# Minibinder swaps at the adenylate kinase interface

Target, adenylate kinase: MTLNIVMLGPPGAGKGTQGERLAREYGVPRIATGDILREAVVARTELGCLAKATMEAGQLVGDEVMIAIVKGRLLQADTRQGFVLDGFPRTVRQAEALDALVSARGVLTILHIVVPLDELARRVASRRICGQCGTTAGPLAPPDAVCVVCGGALVQRTDDSVEIVRKRLRVFERETAPLVQYYQRRPTFFEIDGNQLPDRVSAAMRSAVGAASEVGSAATRTPHRRTADRR

Starting 76-residue minibinder: MTREERKRFENIYYNYVYYFEDYVDEGEIDSEREVEIELRYLEIAIEKYHKDVKFKEELKERLRERFFKIFEEAQY

Predicted complex (target, then binder):
């Protein structure tokens, strides 16, 4: 059975880490579109040069360039047993193209990691900053640490950071909604509760992959959306 | 390492990676200097919470490599 997976989810949901774990567990490549774009730019392919010019002008790389780059990547031999796509598709046009690209290769499974907006915003609000030099301390700084740059005390950030993050997340949700609507009726579309410990999220994703395999062999099942967090 | 110790190592490794990736995705890391700063906090945490010398050294080495890879992927 080929394992063809699309990862959807907001920034801060652990999408990249979870996709990497899943790809490693099933022995398929994780294909991150940022990496493919960078590789094309460095190699100076025709598509890479076009994408570079677009990005330098402050514009988003268009659907047709992205589709062509992903198509090229999926022709490589290491994807024959499947893949985990991260960052593509981002539009319904791209999703339609992906369906066409993989139509003869097996079922496409969509794993949509969901985290409440208030929880994502709260994670940013809990970050600390050095009260003396302003250097931000990430989530891994121990509670009793001092600033590693200047030795100053680490203090909690204020409310303003929460609104910036909330704004970005609302834009992400608005831009992603048509894509979710395109996929959500598929029997192989799963919402994954991302508001859990990383190992629990991974377990939910493995369960969703198992359920997707059953849809592929059990033609009598009615189309249902399932969330792996309900199991 | 025993099988159980290897599993524990991998879980701890991926948890650290998970938190750093969220931090990059939030836009808090814009340069390699900031990656180095986070690695210094990570080293402090590893020394605080783990005792076995070989475990700590492998963890630091793998996490350093992975953190820079995550940062590089985010730049595209």
């Amino acid at each position: 059975m080929t394992l063809n997976i699309v990862m959807l989810g907001p920034p801060g949901a652990g999408k990249g880490t979870q996709g990497e774990r899943l790809a490693r567990e099933y022995g398929v490549p994780r294909i991150a579109t940022g990496d493919i774009l960078r590789e094309a730019v460095v190699a100076r392919t025709e598509l890479g040069c076009l994408a570079k010019a677009t990005m330098e002008a402050g514009q988003l790389v268009g659907d047709e360039v992205m589709i062509a780059i992903v198509k090229g990547r999926l022709l490589q031999a290491d994807t024959r047993q499947g893949f985990v796509l991260d960052g593509f598709p981002r539009t319904v046009r791209q999703a339609e193209a992906l369906d066409a690209l993989v139509s003869a290769r097996g079922v496409l499974t969509i794993l949509h990691i969901v985290v409440p907006l208030d929880e994502l915003a709260r994670r940013v609000a809990s970050r600390r900053i050095c009260g003396q030099c302003g250097t931000t301390a990430g989530p891994l700084a121990p509670p009793d640490a001092v600033c590693v740059v200047c030795g100053g005390a680490l203090v909690q950030r204020t409310d303003d950071s929460v609104e910036i993050v909330r704004k970005r997340l609302r834009v992400f949700e608005r831009e992603t909604a048509p894509l979710v609507q395109y996929y959500q009726r598929r029997p192989t579309f799963f919402e994954i509760d991302g508001n859990q410990l990383p190992d629990r999220v991974s377990a939910a994703m493995r369960s969703a992959v198992g359920a997707a395999s059953e849809v592929g062999s059990a033609a009598t099942r009615t189309p249902h959306r399932r969330t792996a967090d309900r199991r | 390492m025993t099988r159980e110790e290897r599993k524990r190592f991998e879980n701890i490794y991926y948890n650290y990676v998970y938190y750093f990736e969220d931090y990059v995705d939030e836009g808090e890391i814009d340069s390699e200097r900031e990656v180095e700063i986070e690695l210094r906090y990570l080293e402090i945490a590893i020394e605080k919470y783990h005792k076995d010398v070989k475990f700590k050294e492998e963890l630091k080495e793998r996490l350093r490599e992975r953190f820079f890879k995550i940062f590089e992927e985010a730049q595209y």

The binder's first helix lies along the target's glycine-rich phosphate-binding loop (the P-loop, Pro11 to Thr17) and reaches Arg123 and Arg127. Its second helix covers the target's lid region, around Thr135 to Leu154, while its third helix and tail approach target Arg30 to Arg38 and Met55.

All structures and binding outcomes here are computed predictions, not measurements. Each mutant makes one swap in the incumbent, the best design so far, and is compared with it.

## Along the lid and P-loop

The first mutant changes binder Leu42 to Phe in helix 2, where leucine only grazes target Leu140. Note that predicted affinity stays about the same, so the incumbent stands. The ring cannot be placed reliably, but so marginal a position may have little to gain from extra bulk.

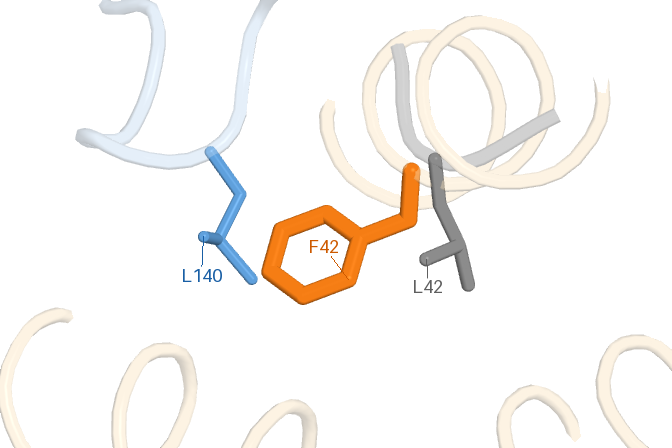
Binder Leu42 to Phe beside target Leu140, with the old side chain gray, the new one orange and the target blue. Dashes in these pictures mark polar contacts in a single prediction; the text follows the consensus of the predictions, so the two can differ.

Next is binder Tyr18 to Phe in helix 1, where tyrosine rests against target Gly14, Thr17 and Pro198. The computed effect on binding is essentially null, and tyrosine stays. The phenylalanine's position is uncertain, though the result suggests the hydroxyl contributes little in this background.

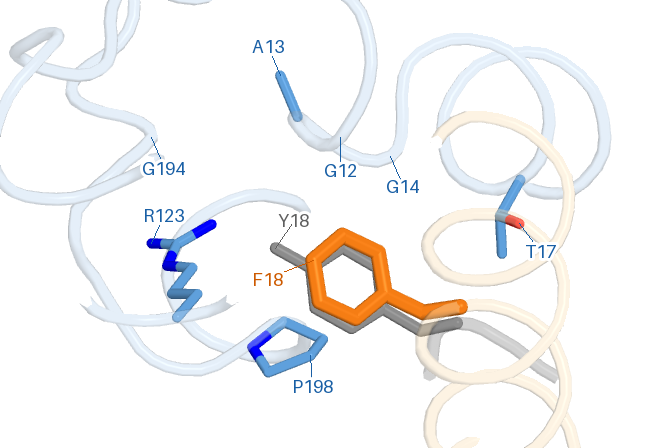
Binder Tyr18 to Phe near target Gly14, Thr17, Arg123 and Pro198.

Binder Glu38 to Tyr replaces a helix 2 residue that hydrogen-bonds to the backbone of target Gly138. The modeled interaction loses strength against the incumbent. There is no dependable picture of the tyrosine, but a bulky ring probably cannot reproduce the carboxylate's bond.

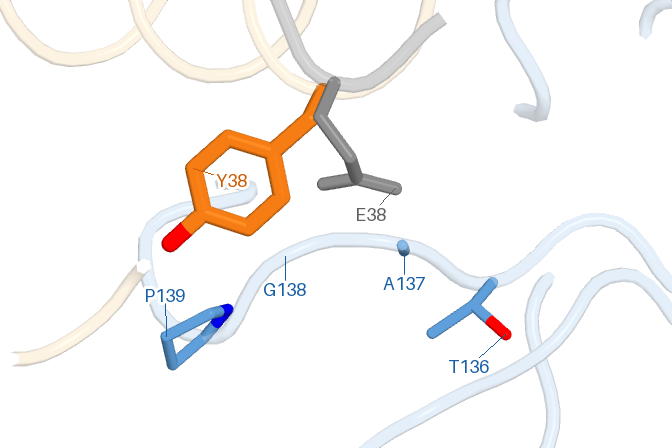
Binder Glu38 to Tyr alongside target Thr136 through Pro139.

Farther along helix 2, binder Ile44 leans on target Pro142. Try Ile44 to Ser, and binding drops, per the model. Serine's contacts are unresolved, but it is presumably too small and polar to cover the nonpolar proline ring.

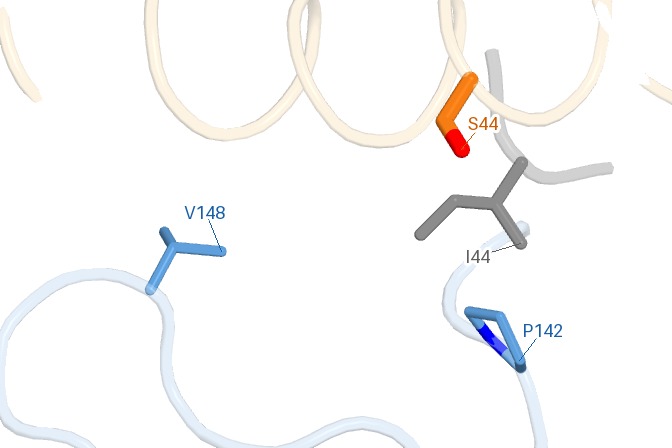
Binder Ile44 to Ser near target Pro142 and Val148.

Binder Ile44 to Arg puts a long, charged side chain at that same contact with target Pro142. This variant is expected to bind less strongly, so isoleucine stays. Arginine has no reliable placement either, but together the two swaps suggest that the spot wants compact hydrophobic bulk, which length alone cannot supply.

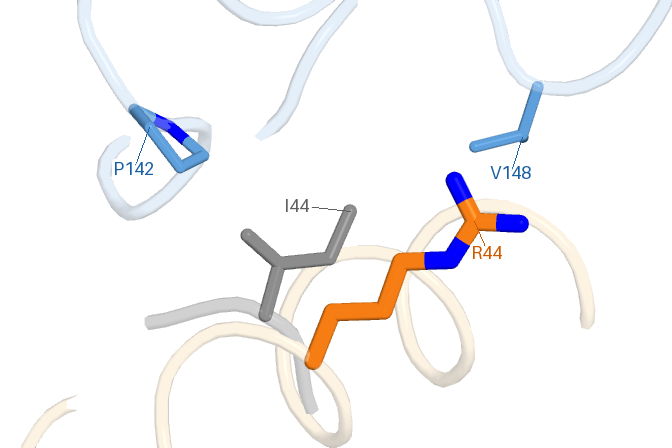
Binder Ile44 to Arg near target Pro142 and Val148.

## The middle and end of helix 1

Binder Asp22 to Thr removes an acid that touches target Gly12, hydrogen-bonds to the Gly14 backbone and forms a salt bridge with Arg123. Think of it as a large upgrade to predicted binding, making this mutant the incumbent.

Threonine keeps only the Gly12 contact, while binder Glu21 and Asp25 gain packing against target Gly14 and Gly12, respectively. One reading is that burying a charge among the binder's other acids costs more than the salt bridge repays, and that threonine lets the helix settle against the loop.

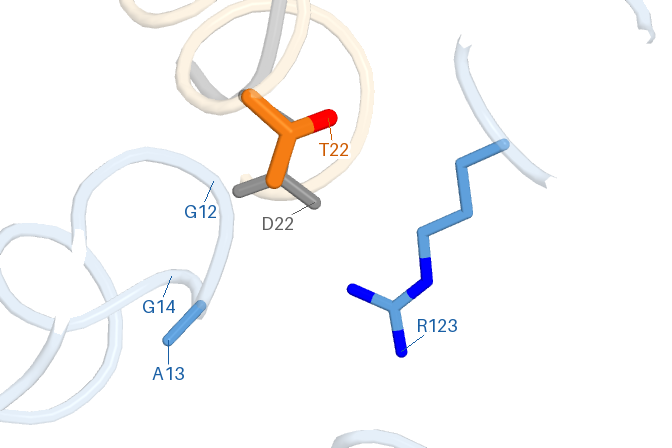
Binder Asp22 to Thr near target Gly12, Ala13, Gly14 and Arg123.

With Thr22 in place, binder Tyr19 to Leu replaces a ring lying against target Pro139 and Leu140. Note that this improves predicted affinity, so Leu19 joins the incumbent. Leucine touches the same residues, and binder Tyr41 now reaches target Leu140 too. The smaller side chain may let its neighbors close more snugly around this hydrophobic patch.

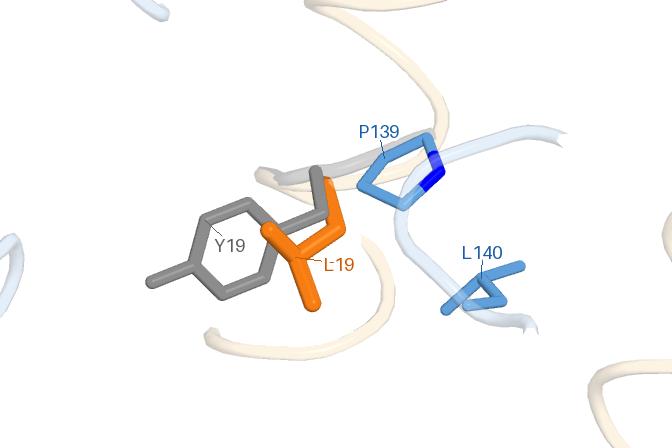
Binder Tyr19 to Leu beside target Pro139 and Leu140.

Binder Glu26 to Leu changes a residue that contacts target Val124 and pairs its charge with Arg127. The computed effect on binding is unfavorable. Leucine touches target Pro11, Gly12, Val124 and Leu169, and its backbone hydrogen-bonds to Arg168, but the salt bridge is gone. Hydrogen bonds shift elsewhere too, with binder Tyr23 trading the backbone of target Gly138 for that of Arg123. The added packing apparently fails to cover the losses.

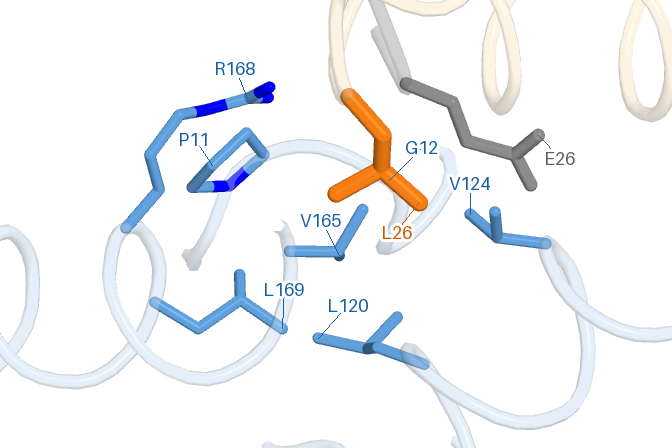
Binder Glu26 to Leu among target Pro11, Gly12, Val124, Arg168 and Leu169.

Binder Thr22 to Asn revisits the residue sitting against target Gly12. The predicted interaction loses strength against the incumbent. Asparagine keeps that contact and adds hydrogen bonds to the backbone of target Gly12 and Gly14, yet binder Asp25 loses its packing on Gly12. Since asparagine is also neutral, threonine's advantage probably involves shape as well as the absence of charge.

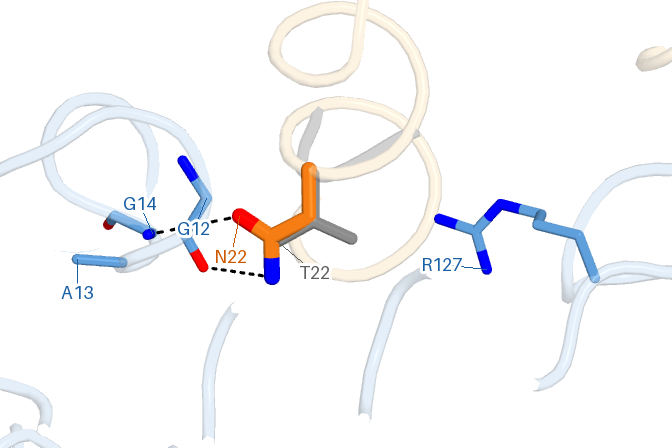
Binder Thr22 to Asn near target Gly12, Ala13, Gly14 and Arg127.

Binder Glu26 still holds its contact with target Val124 and its salt bridge to Arg127. Try Glu26 to Ile, and binding drops sharply, per the model. Isoleucine meets target Pro11, Val124 and Val165. The salt bridge and binder Tyr23's bond to target Gly138 vanish again, and binder Tyr18 shifts its packing from target Thr17 to Arg123.

Both hydrophobic swaps point to the value of the charge pair. Isoleucine may fare worse because its branch near the backbone fits this helical site awkwardly.

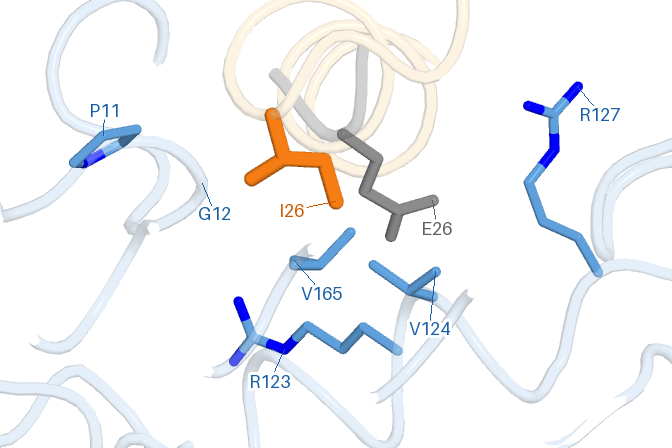
Binder Glu26 to Ile among target Pro11, Val124, Arg127 and Val165.

Binder Glu21 to Arg reverses the charge of a residue that nestles against target Gly14 and Gly16, hydrogen-bonding to the Gly16 and Thr17 backbone and the Thr17 side chain. This variant is expected to bind far less strongly. Where the arginine would sit is unclear, but P-loop backbone amides are arranged to hold negative phosphate groups. Glutamate plausibly stands in for phosphate, which a cation cannot do.

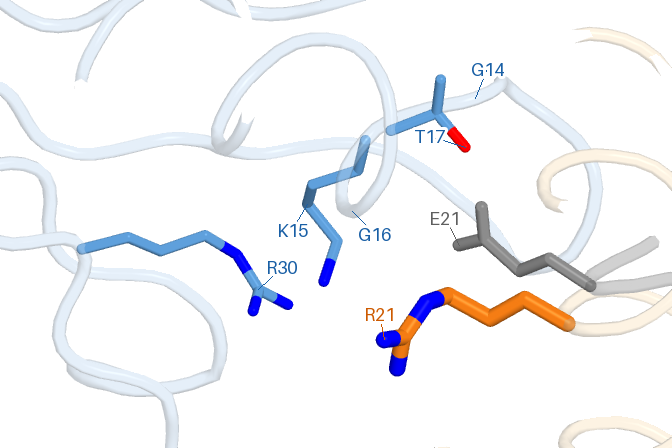
Binder Glu21 to Arg near target Gly14 through Thr17 and Arg30.

## The binder's tail

Binder Tyr76 to Phe alters the terminal residue, which lies against target Gly34, Leu37, Arg38 and Met55. Think of this one as a downgrade to predicted binding. Phenylalanine touches all the same residues, so the contacts do not explain why the hydroxyl is preferred.

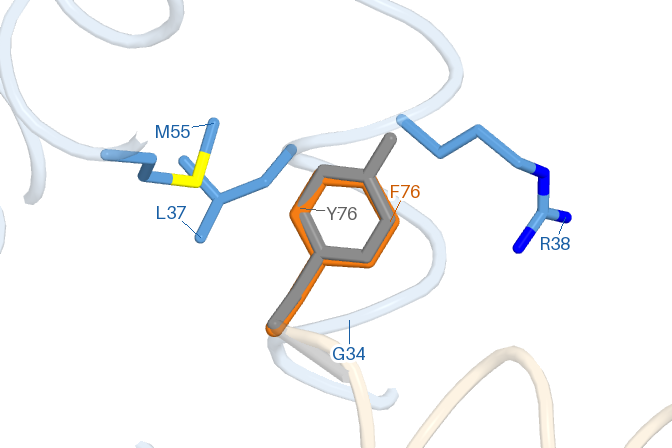
Binder Tyr76 to Phe among target Gly34, Leu37, Arg38 and Met55.

## Helix 1 near target Thr17 and Leu140

Binder Tyr18 to Leu removes the ring that covers target Gly14, Thr17 and Pro198. In the current incumbent, this tyrosine also hydrogen-bonds to target Arg123. Note that the swap greatly weakens predicted affinity. Leucine retains only the Gly14 contact. Given the neutral phenylalanine result, the broad aromatic surface is probably what matters most, although that comparison was made in a design lacking the Arg123 hydrogen bond.

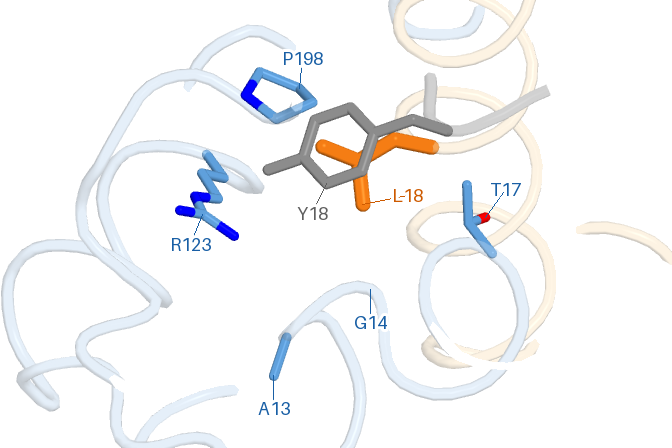
Binder Tyr18 to Leu near target Gly14, Thr17, Arg123 and Pro198.

Binder Val17 to Ala shortens a side chain in contact with target Thr17. The computed effect on binding is favorable, and Ala17 joins Leu19 and Thr22 in the incumbent. Alanine only brushes the target threonine, while the backbone of binder Glu26 gains a hydrogen bond to target Arg168. Less bulk may let the helix seat better, and alanine's greater helix preference could also help.

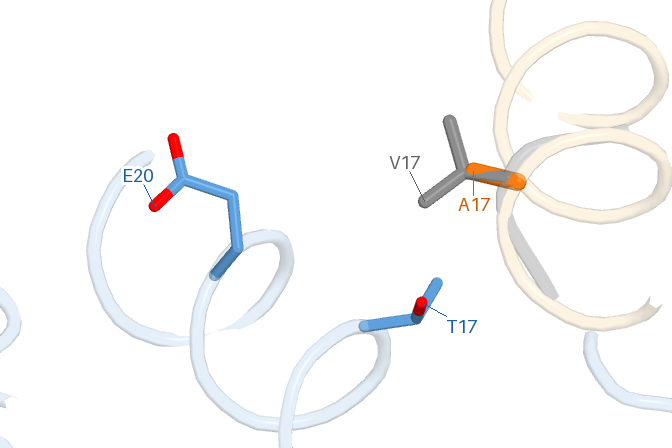
Binder Val17 to Ala beside target Thr17 and Glu20.

Binder Tyr16 to Ile replaces another ring resting on target Leu140. The modeled interaction loses strength against the incumbent, so tyrosine stays. Isoleucine still touches Leu140, but binder Tyr41 no longer does, and binder Tyr23's hydrogen bond to target Thr136 becomes a simple contact. The ring likely helps organize the surrounding packing.

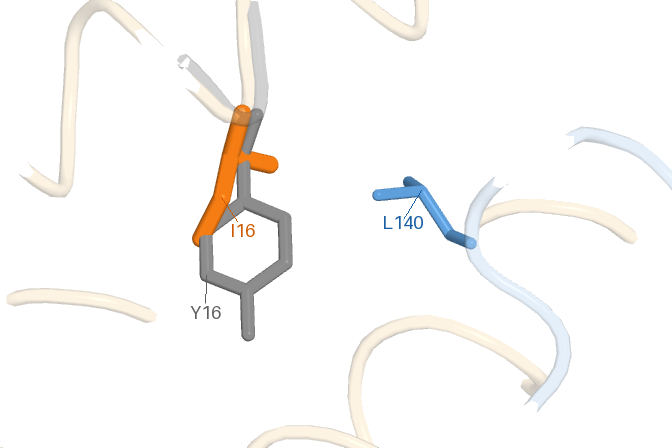
Binder Tyr16 to Ile beside target Leu140.

## The whole interface

The best design carries Val17 to Ala, Tyr19 to Leu and Asp22 to Thr, and is predicted to bind far better than the start.

Its sequence: MTREERKRFENIYYNYAYLFETYVDEGEIDSEREVEIELRYLEIAIEKYHKDVKFKEELKERLRERFFKIFEEAQY

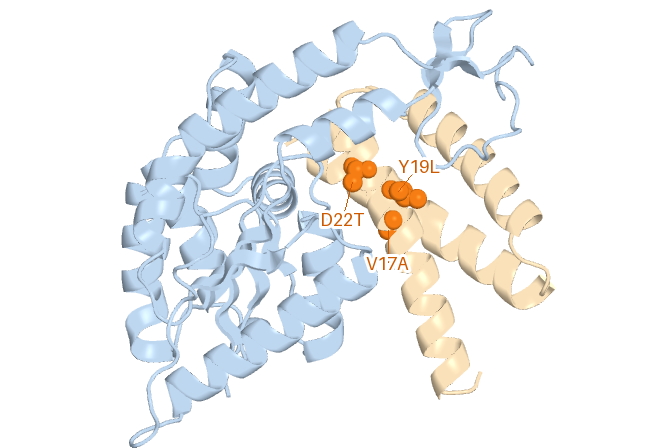
The final complex, with the target pale blue, the binder pale orange and the changed side chains, Ala17, Leu19 and Thr22, as orange spheres.

Around the P-loop, the predictions favor a binder with glutamate at 21 facing the backbone amides, an aromatic ring at 18, a small alanine at 17 and a compact, neutral threonine at 22. They also favor glutamate at 26, paired with target Arg127.

At the lid, they favor binder Leu19 and Tyr16 around target Leu140, binder Glu38 at the target's Gly138 backbone, and hydrophobic binder Ile44 over target Pro142. Binder position 42 accepts leucine or phenylalanine, while 76 prefers tyrosine to phenylalanine.

The predictions argue against a positive charge at binder position 21, aliphatic replacements at 16, 18 or 26, a bulky ring at 38, and polar residues at 44. They also caution against choosing a side chain just for its extra bonds: at position 22, threonine outranks both aspartate and asparagine while making none of their polar contacts.